Side-chain swaps in a minibinder designed against barstar

The starting design was a 79-residue minibinder that laid two helices against a largely helical, acidic face of its target, a cyanobacterial barstar (an inhibitor of the ribonuclease barnase). All structures and binding effects described here were computed from models of the complex, not measured.

Target sequence: MNNILATLQGDREPGIYTITGDLALDELIAACEERHFKLFVIEGDRIASKSDFLRESSQVMNFPDYFGANWDGFEECLTDLEWLPANGYVVLYLHPEHFATAQPDDWAVLISILRSAVEQWKDTESPLFVFLQPHPSSSIEFEKL

Starting design: NNPLAGETPEEIEEREARNKAIFREMQKEFRTTFRALEAAIARGADPEIIEFLETTKDELQKDGKAFLRKMKAEAKASQ

Modelled complex:
Amino acid sequence: MNNILATLQGDREPGIYTITGDLALDELIAACEERHFKLFVIEGDRIASKSDFLRESSQVMNFPDYFGANWDGFEECLTDLEWLPANGYVVLYLHPEHFATAQPDDWAVLISILRSAVEQWKDTESPLFVFLQPHPSSSIEFEKL
Amino acid sequence: NNPLAGETPEEIEEREARNKAIFREMQKEFRTTFRALEAAIARGADPEIIEFLETTKDELQKDGKAFLRKMKAEAKASQ
């Protein structure tokens, strides 16, 4: 938990990170509110496909009517977010291994989009952070916190 | 000195919409280049091609950030 909070304070660059310890969601919510960050919590227990992910993420991020329900539309909305102005954006994706295992090619596309979006927000006034919390036995590996 | 003095609310909205559209096109160019770089790396393209795409990506990012900063300064000056 302390590593996540330190990351949001600027001790680490914006990026995609794996959370390996216990997550105190209440503390993350409070930290985001204190910083005027927008926190998006994606619950991956029932996300096993591109369609599931696009549906769930569009609801969580309140995507506007122009969302096309495809990867291009997802990337456009993720790099826009004018309807949710904030000093930073945090995506917390719980149990991502279900999607990654079921549709690895689409999972790779999602990761490419997240990397591109992190870069597009980097060094702006509103950086993007992505935290993945897989099951400990998962093979999903990004920089661990 | 406010170069935007004298704009009507409608003119401000039109300028901000036009600027947003320009910024979205800059973002599209960045995404296209970012994907081309990923593909070039995956196929083991010549280092010169990879370097060109990396340089282009970095320049697009720099230009986009400068344009975003300009947009925000203009929006603040219109308040």
């Amino acid at each position: 938990m302390n590593n996540i909070l330190a990351t949001l304070q600027g001790d680490r660059e914006p990026g995609i990170y794996t959370i390996t310890g216990d997550l105190a969601l209440d503390e993350l919510i409070a930290a985001c509110e204190e910083r005027h960050f927008k926190l998006f919590v994606i619950e991956g227990d029932r996300i096993a496909s591109k369609s599931d992910f696009l549906r769930e993420s569009s609801q969580v991020m309140n995507f506007p009517d122009y969302f096309g329900a495809n990867w291009d539309g997802f990337e456009e909305c993720l790099t826009d977010l004018e309807w949710l102005p904030a000093n930073g954006y945090v995506v917390l994706y719980l149990h991502p291994e279900h999607f990654a295992t079921a549709q690895p090619d689409d999972w790779a596309v999602l990761i490419s989009i997240l990397r591109s979006a992190v870069e597009q927000w980097k060094d702006t006034e509103s950086p993007l952070f992505v935290f993945l919390q897989p099951h400990p036995s998962s093979s999903i590996e990004f920089e661990k916190l | 000195n406010n170069p935007l003095a004298g704009e009507t609310p409608e003119e401000i909205e039109e300028r901000e919409a036009r600027n947003k559209a320009i910024f979205r096109e800059m973002q599209k160019e960045f995404r296209t280049t970012f994907r081309a770089l990923e593909a070039a790396i995956a196929r083991g393209a010549d280092p010169e091609i990879i370097e060109f795409l990396e340089t282009t990506k970095d320049e697009l990012q720099k230009d986009g950030k400068a344009f975003l900063r300009k947009m925000k300064a203009e929006a603040k000056a219109s308040q």

The binder's first helix made most of the contacts. Its Phe30 and Phe34 lay against the target stretch from Arg115 to Gln120, flanked by polar side chains that reached target residues such as Glu75, Glu82 and Ser112. The second helix ran beside target Glu119, Asp123 and Glu125. Each variant carried two swaps in the binder and was compared with the template, the best design up to that point.

(1) The swaps K20F and F30L replaced a lysine that formed salt bridges with target Asp80 and Glu82 and a ring that rested on target Glu119 and Gln120. The variant ranked far lower, and no reliable bound arrangement emerged. The loss of charge pairing, the smaller packing surface or both may have been responsible.

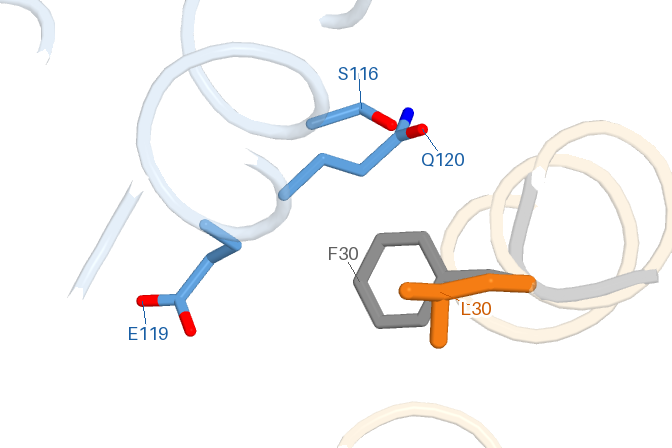
F30L laid onto the earlier design's pose, with the old side chain in gray, the new one in orange and target Ser116, Glu119 and Gln120 in blue. In every panel, a dashed line is a polar contact in that particular model; the text follows the consensus of the predictions, so the two can differ.

(2) Q27R was paired with E38F. Gln27 had hydrogen-bonded to the backbone of target Thr79, and Glu38 to target Ser112. Predicted affinity decreased sharply, and the binder could not be placed with confidence. Phenylalanine has no group to continue the serine hydrogen bond, although this pair alone could not show which swap was at fault.

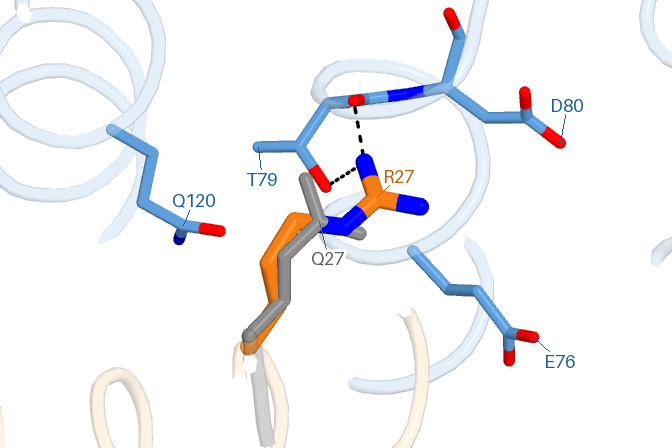
Q27R near target Glu76, Thr79, Asp80 and Gln120.

(3) Q27R, again replacing the partner of the target Thr79 backbone, was combined with K65A, which shortened a lysine lying against target Asp123. This variant ranked far higher and became the template. Arg27 kept the backbone hydrogen bond and also packed against target Thr79 and Asp80, while Ala65 only grazed Asp123 and Thr124. Binder Phe30 gained contact with target Ser116 and binder Arg69 bonded to the Asp123 backbone, though Lys20 lost its bridge to Asp80. A long cation plausibly suited this acidic patch, and alanine may have let the second helix settle, but neither swap was tested alone. Since arginine was acceptable here, E38F became the likelier cause of the previous result.

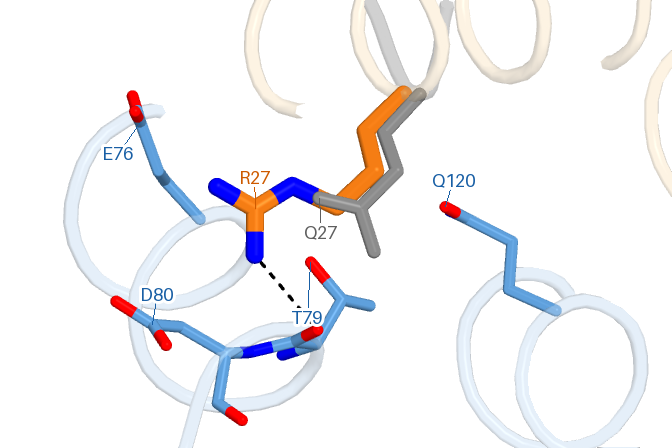
Q27R with target Glu76, Thr79, Asp80 and Gln120 around it.

(4) R24K and R27L altered neighboring arginines. In the new template, Arg24 packed and formed a salt bridge with target Glu76, and Arg27 engaged target Thr79 and Asp80. A large decrease in predicted affinity followed, with no dependable model of the complex. Leucine could supply neither the charge nor the hydrogen bond of Arg27, and lysine may have been an imperfect substitute for Arg24.

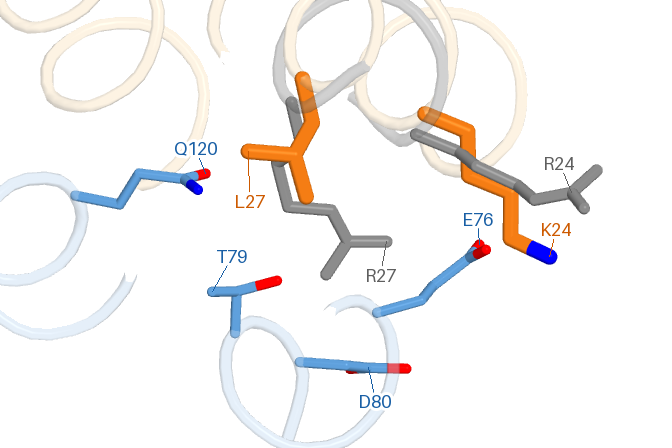
R27L and R24K laid onto the earlier design's pose, beside target Glu76, Thr79, Asp80 and Gln120.

(5) F34I removed the ring lying on target Arg115 and Ser116, and K57T removed a lysine that packed and paired with target Glu119. The design ranked much lower, and its position on the target was uncertain. Both replacements were shorter and branched near the backbone, so they probably could not reach the same partners.

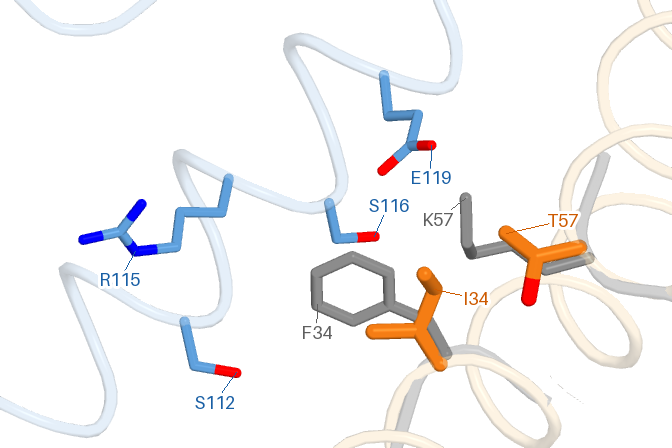
F34I and K57T superimposed on the earlier design's pose, with target Ser112, Arg115, Ser116 and Glu119.

(6) E38M and Q61F exchanged polar side chains for nonpolar ones. Glu38 had bonded to target Ser112, and Gln61, in this template, to the backbone of target Lys122. Predicted affinity decreased greatly, and the modelling settled on no trustworthy pose. Each helix had given up a hydrogen-bonding group, which may have left polar target atoms without partners.

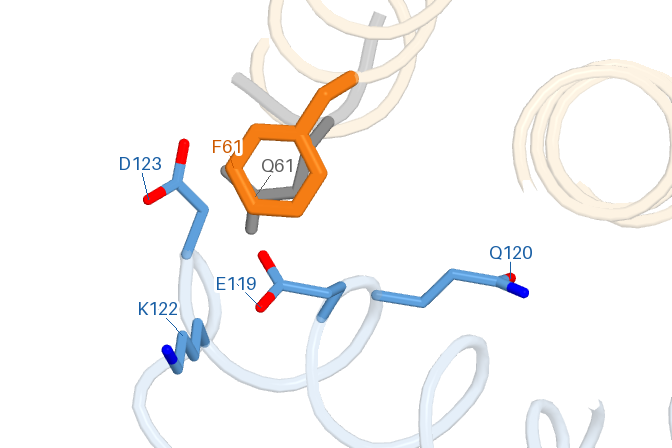
Q61F near target Glu119, Gln120, Lys122 and Asp123.

(7) L68V trimmed a leucine that just brushed target Trp121, while R69K replaced the arginine bonded to the backbone of target Asp123. The variant ranked lower. Neither new residue kept a consistent contact with the target, and binder Arg27 lost its bond to the Thr79 backbone. Retaining a positive charge at position 69 was apparently not enough, perhaps because the contact relied on arginine's reach and geometry.

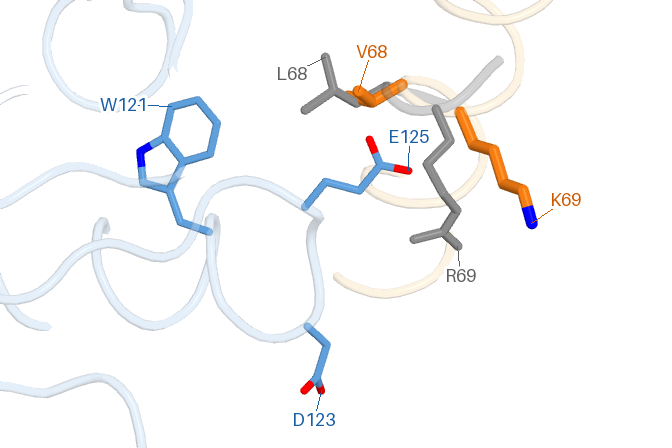
R69K and L68V with target Trp121, Asp123 and Glu125.

(8) F34Y added a hydroxyl to the ring on target Arg115 and Ser116, and E38Q neutralized the partner of target Ser112. Although both swaps were conservative, the variant ranked far lower and yielded no reliable pose. The hydroxyl may have lacked room, or the amide may have been a weaker acceptor than the carboxylate.

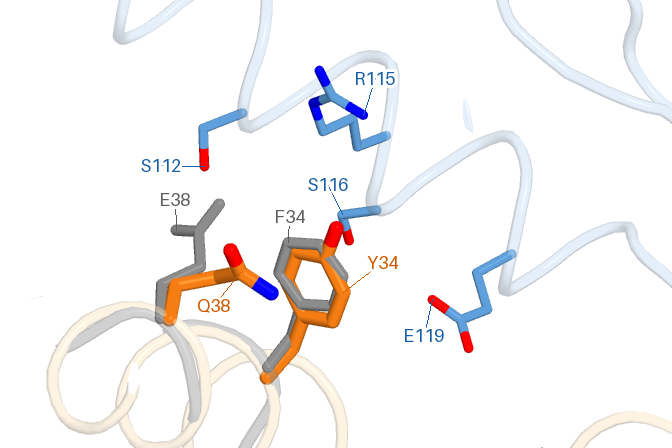
F34Y and E38Q laid onto the earlier design's pose, near target Ser112, Arg115, Ser116 and Glu119.

(9) F30D and F34Y changed both central rings, which together covered target Arg115, Ser116, Glu119 and Gln120. The result was a steep decrease in predicted affinity, with the binding mode unresolved. Aspartate probably removed packing surface while bringing a negative charge close to Glu119. The share due to Tyr34 remained unknown.

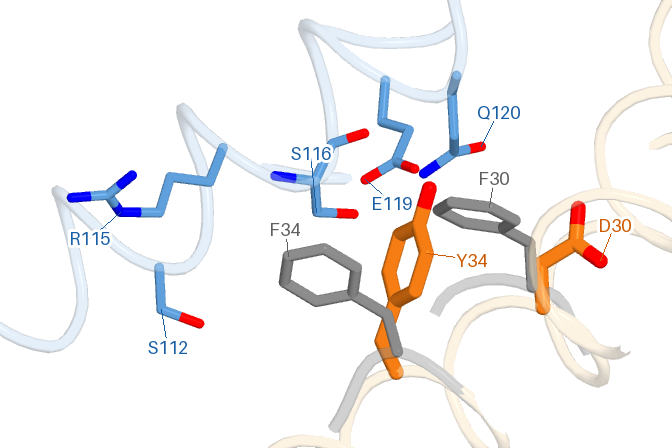
F34Y and F30D overlaid on the earlier design's pose, with target Ser112, Arg115, Ser116, Glu119 and Gln120.

(10) R27Y replaced the arginine at target Thr79 and Asp80, and R35H replaced one that bridged to target Glu75 and both packed against and bonded to target Ser112. The variant ranked far below the template. Tyr27 lay against target Thr79, Ala117 and Gln120 without the backbone hydrogen bond, and His35 held Ser112 but not Glu75. Binder Lys20 traded its Glu82 bridge for packing on target Trp83, while Arg24 gained a bridge to Asp80. The new contacts seemingly could not make up for removing two cations from an acidic face.

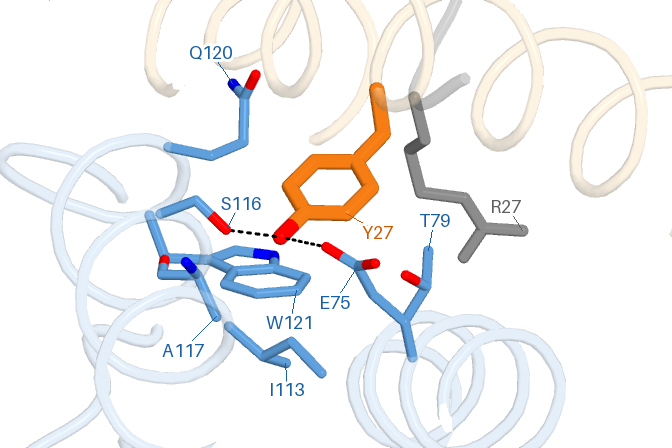
R27Y among target Glu75, Thr79, Ala117, Gln120 and Trp121.

(11) R24F and R31Y put rings in place of the arginine paired with target Glu76 and the arginine resting on target Glu75. Predicted affinity decreased markedly. The binder shifted, with Phe24 touching Glu76 without a salt bridge and Tyr31 lying on target Ile113 and Ser116. Binder Lys20 regained Asp80, but Arg27 lost its Thr79 hydrogen bond and Asp80 packing, and Arg35 lost its bridge to Glu75. The swaps appeared to unsettle the surrounding polar network.

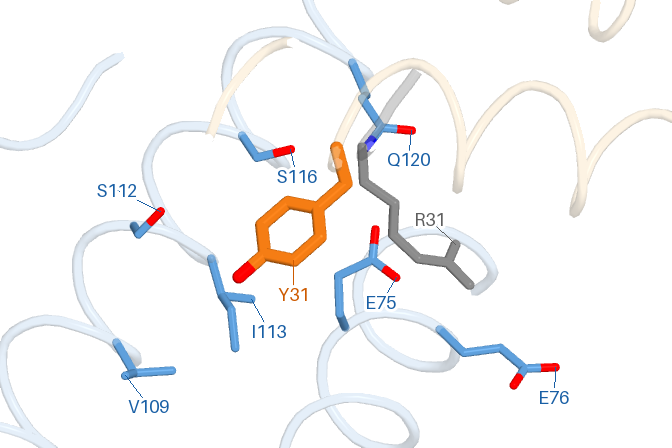
R31Y near target Glu75, Glu76, Ser112, Ile113 and Ser116.

(12) R24H changed the arginine paired with target Glu76, and L68R lengthened the leucine at the edge of target Trp121. The ranking was essentially unchanged, and the template was kept. His24 hydrogen-bonded to Glu76, while Arg68 packed against target Trp121 and Thr124 and bonded to the Thr79 backbone. Binder Arg27 left Thr79 and Asp80 for a salt bridge and backbone bond with Glu76. The side chains had largely exchanged partners, which may explain the even result.

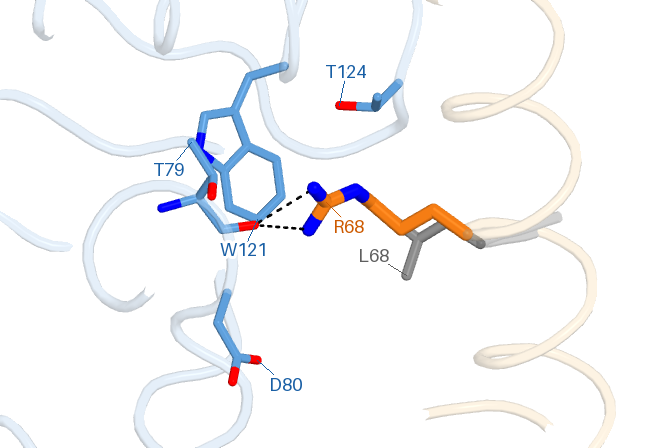
L68R with target Thr79, Asp80, Trp121 and Thr124.

(13) E38L and R69H replaced the residues hydrogen-bonded to target Ser112 and to the backbone of target Asp123. The design ranked much lower, and no convincing complex was obtained. Leucine could not bond to the serine, and histidine was probably too short to stand in for arginine.

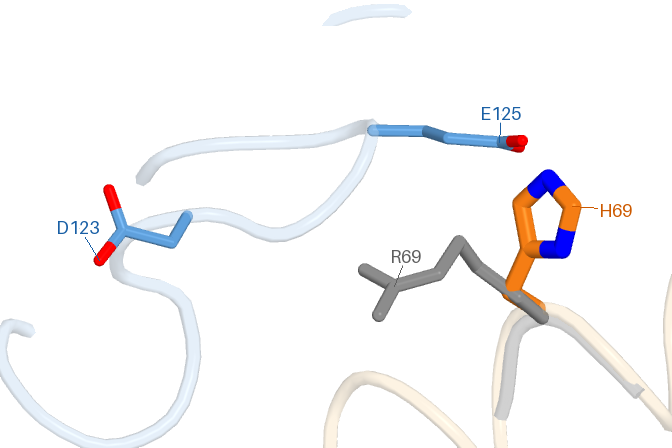
R69H laid onto the earlier design's pose, beside target Asp123 and Glu125.

(14) R24K, at the salt bridge with target Glu76, was now combined with Q61Y, at the hydrogen bond to the backbone of target Lys122. Predicted affinity decreased by a wide margin, leaving the binder's placement in doubt. As with Phe61, a rigid ring may have fitted this polar site poorly, but Lys24 could also have contributed.

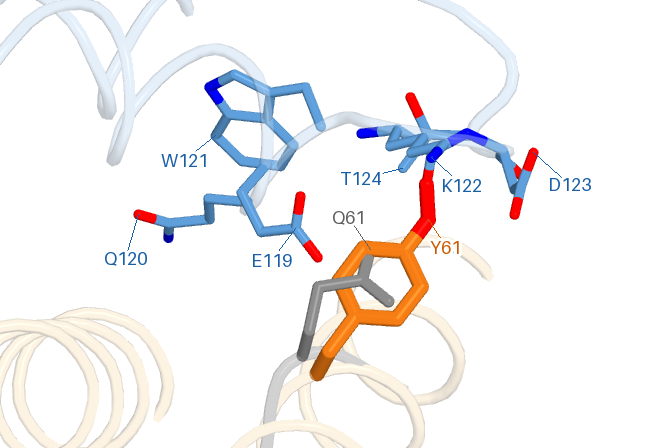
Q61Y near target Glu119, Gln120, Lys122 and Asp123.

(15) R27A cut back the arginine on target Thr79 and Asp80, and F30K replaced the ring on target Ser116, Glu119 and Gln120. This pair ranked far lower and gave no well-defined pose. Any attraction between lysine and Glu119 was presumably outweighed by the loss of two large contacting side chains.

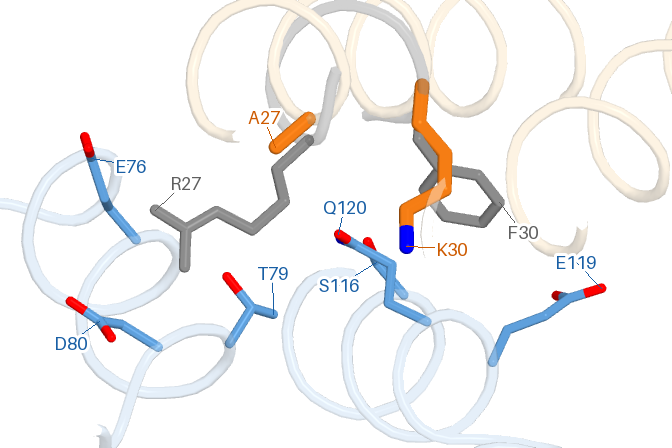
F30K and R27A superimposed on the earlier design's pose, with target Glu76, Thr79, Asp80, Ser116, Glu119 and Gln120.

(16) F23Y changed a ring with no lasting target contact, and Q61R replaced the glutamine bonded to the backbone of target Lys122. Predicted affinity increased, and the variant became the template. Arg61 packed against target Glu119 and formed salt bridges with Glu119 and Asp123, whereas Tyr23 still made no consistent contact. Binder Ala65 now rested on Asp123, and Arg27 exchanged its Thr79 backbone bond for a backbone bond and salt bridge with target Glu76. The contacts pointed to Arg61, a flexible cation between acidic groups, although an indirect effect of Tyr23 was not excluded.

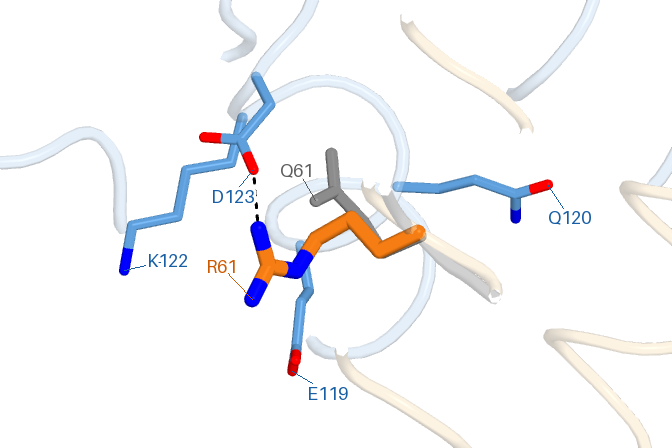
Q61R with target Glu119, Gln120, Lys122 and Asp123.

(17) F34K replaced the ring on target Arg115 and Ser116, and L68F enlarged a leucine that now lay against target Thr124. The variant ranked far lower. Lys34 touched only Ser116, while Phe68 packed against target Trp121 and Thr124. Binder Arg35 lost its Ser112 hydrogen bond and gained a bridge to target Asp72, and Arg24 and Arg27 lost some packing. Added contacts from the second helix to target Thr124 and Ser126 did not compensate. Lysine was probably a poor substitute for a flat ring beside the positive Arg115.

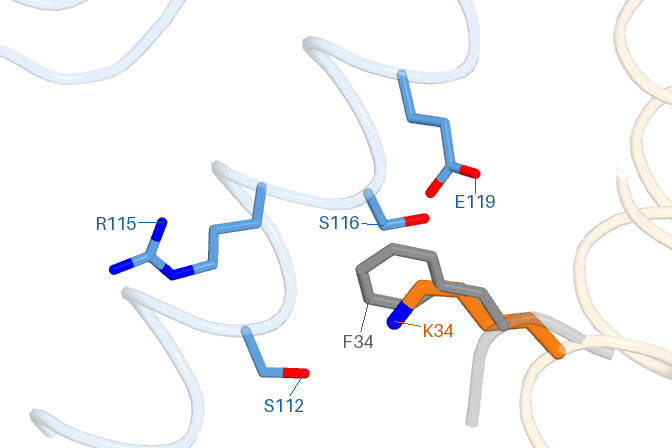
F34K near target Ser112, Arg115, Ser116 and Glu119.

(18) F30Y added a hydroxyl to the ring on target Glu119 and Gln120, and R35F replaced the arginine that bridged to target Glu75 and bonded to both the side chain and backbone of target Ser112. Predicted affinity decreased sharply, and no credible bound structure was found. Phenylalanine could make none of those polar interactions, which offered a likely explanation but left the effect of Tyr30 open.

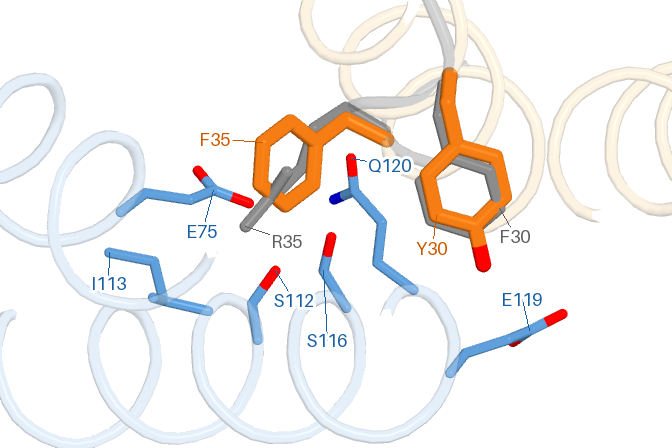
R35F and F30Y laid onto the earlier design's pose, with target Glu75, Ser112, Ile113, Ser116, Glu119 and Gln120.

The best design was variant 16, which carried F23Y, Q27R, Q61R and K65A. It ranked far higher than the starting design, and its interface was predicted with confidence.

Final design: NNPLAGETPEEIEEREARNKAIYREMRKEFRTTFRALEAAIARGADPEIIEFLETTKDELRKDGAAFLRKMKAEAKASQ

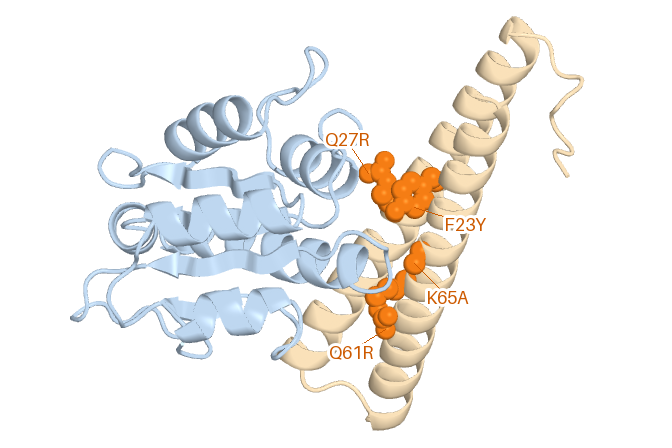
The whole final complex, with the target in pale blue, the binder in pale orange and the side chains that differ from the start as orange spheres.

Because swaps always came in pairs, the preferences of individual positions remained inferences. Overall, the predictions favored a small aromatic center bordered by long, positive side chains. On the binder's first helix, Phe30 and Phe34 covered target Arg115, Ser116, Glu119 and Gln120. Lys20 paired with target Glu82, and Arg24, Arg27 and Arg31 with target Glu76. Arg35 linked target Glu75 and Ser112, and Glu38 also bonded to that serine. On the second helix, the favored design set Lys57 and Arg61 against target Glu119, with Arg61 also reaching Asp123. A small Ala65 lay against Asp123, and Arg69 bonded to its backbone. Binder Asp58 remained close to the like-charged Glu119, and no variant tested it.

The predictions argued against replacing Phe30, Phe34 or Glu38, since every variant that did so ranked far lower, even with close analogues. They also disfavored shortening the arginines at 27, 35 and 69, and placing rings at polar positions such as 20, 24, 27, 31, 35 and 61. On this acidic face, they favored side chains long enough to pair with a carboxylate or bond to the target's backbone while leaving the two central phenylalanines in place.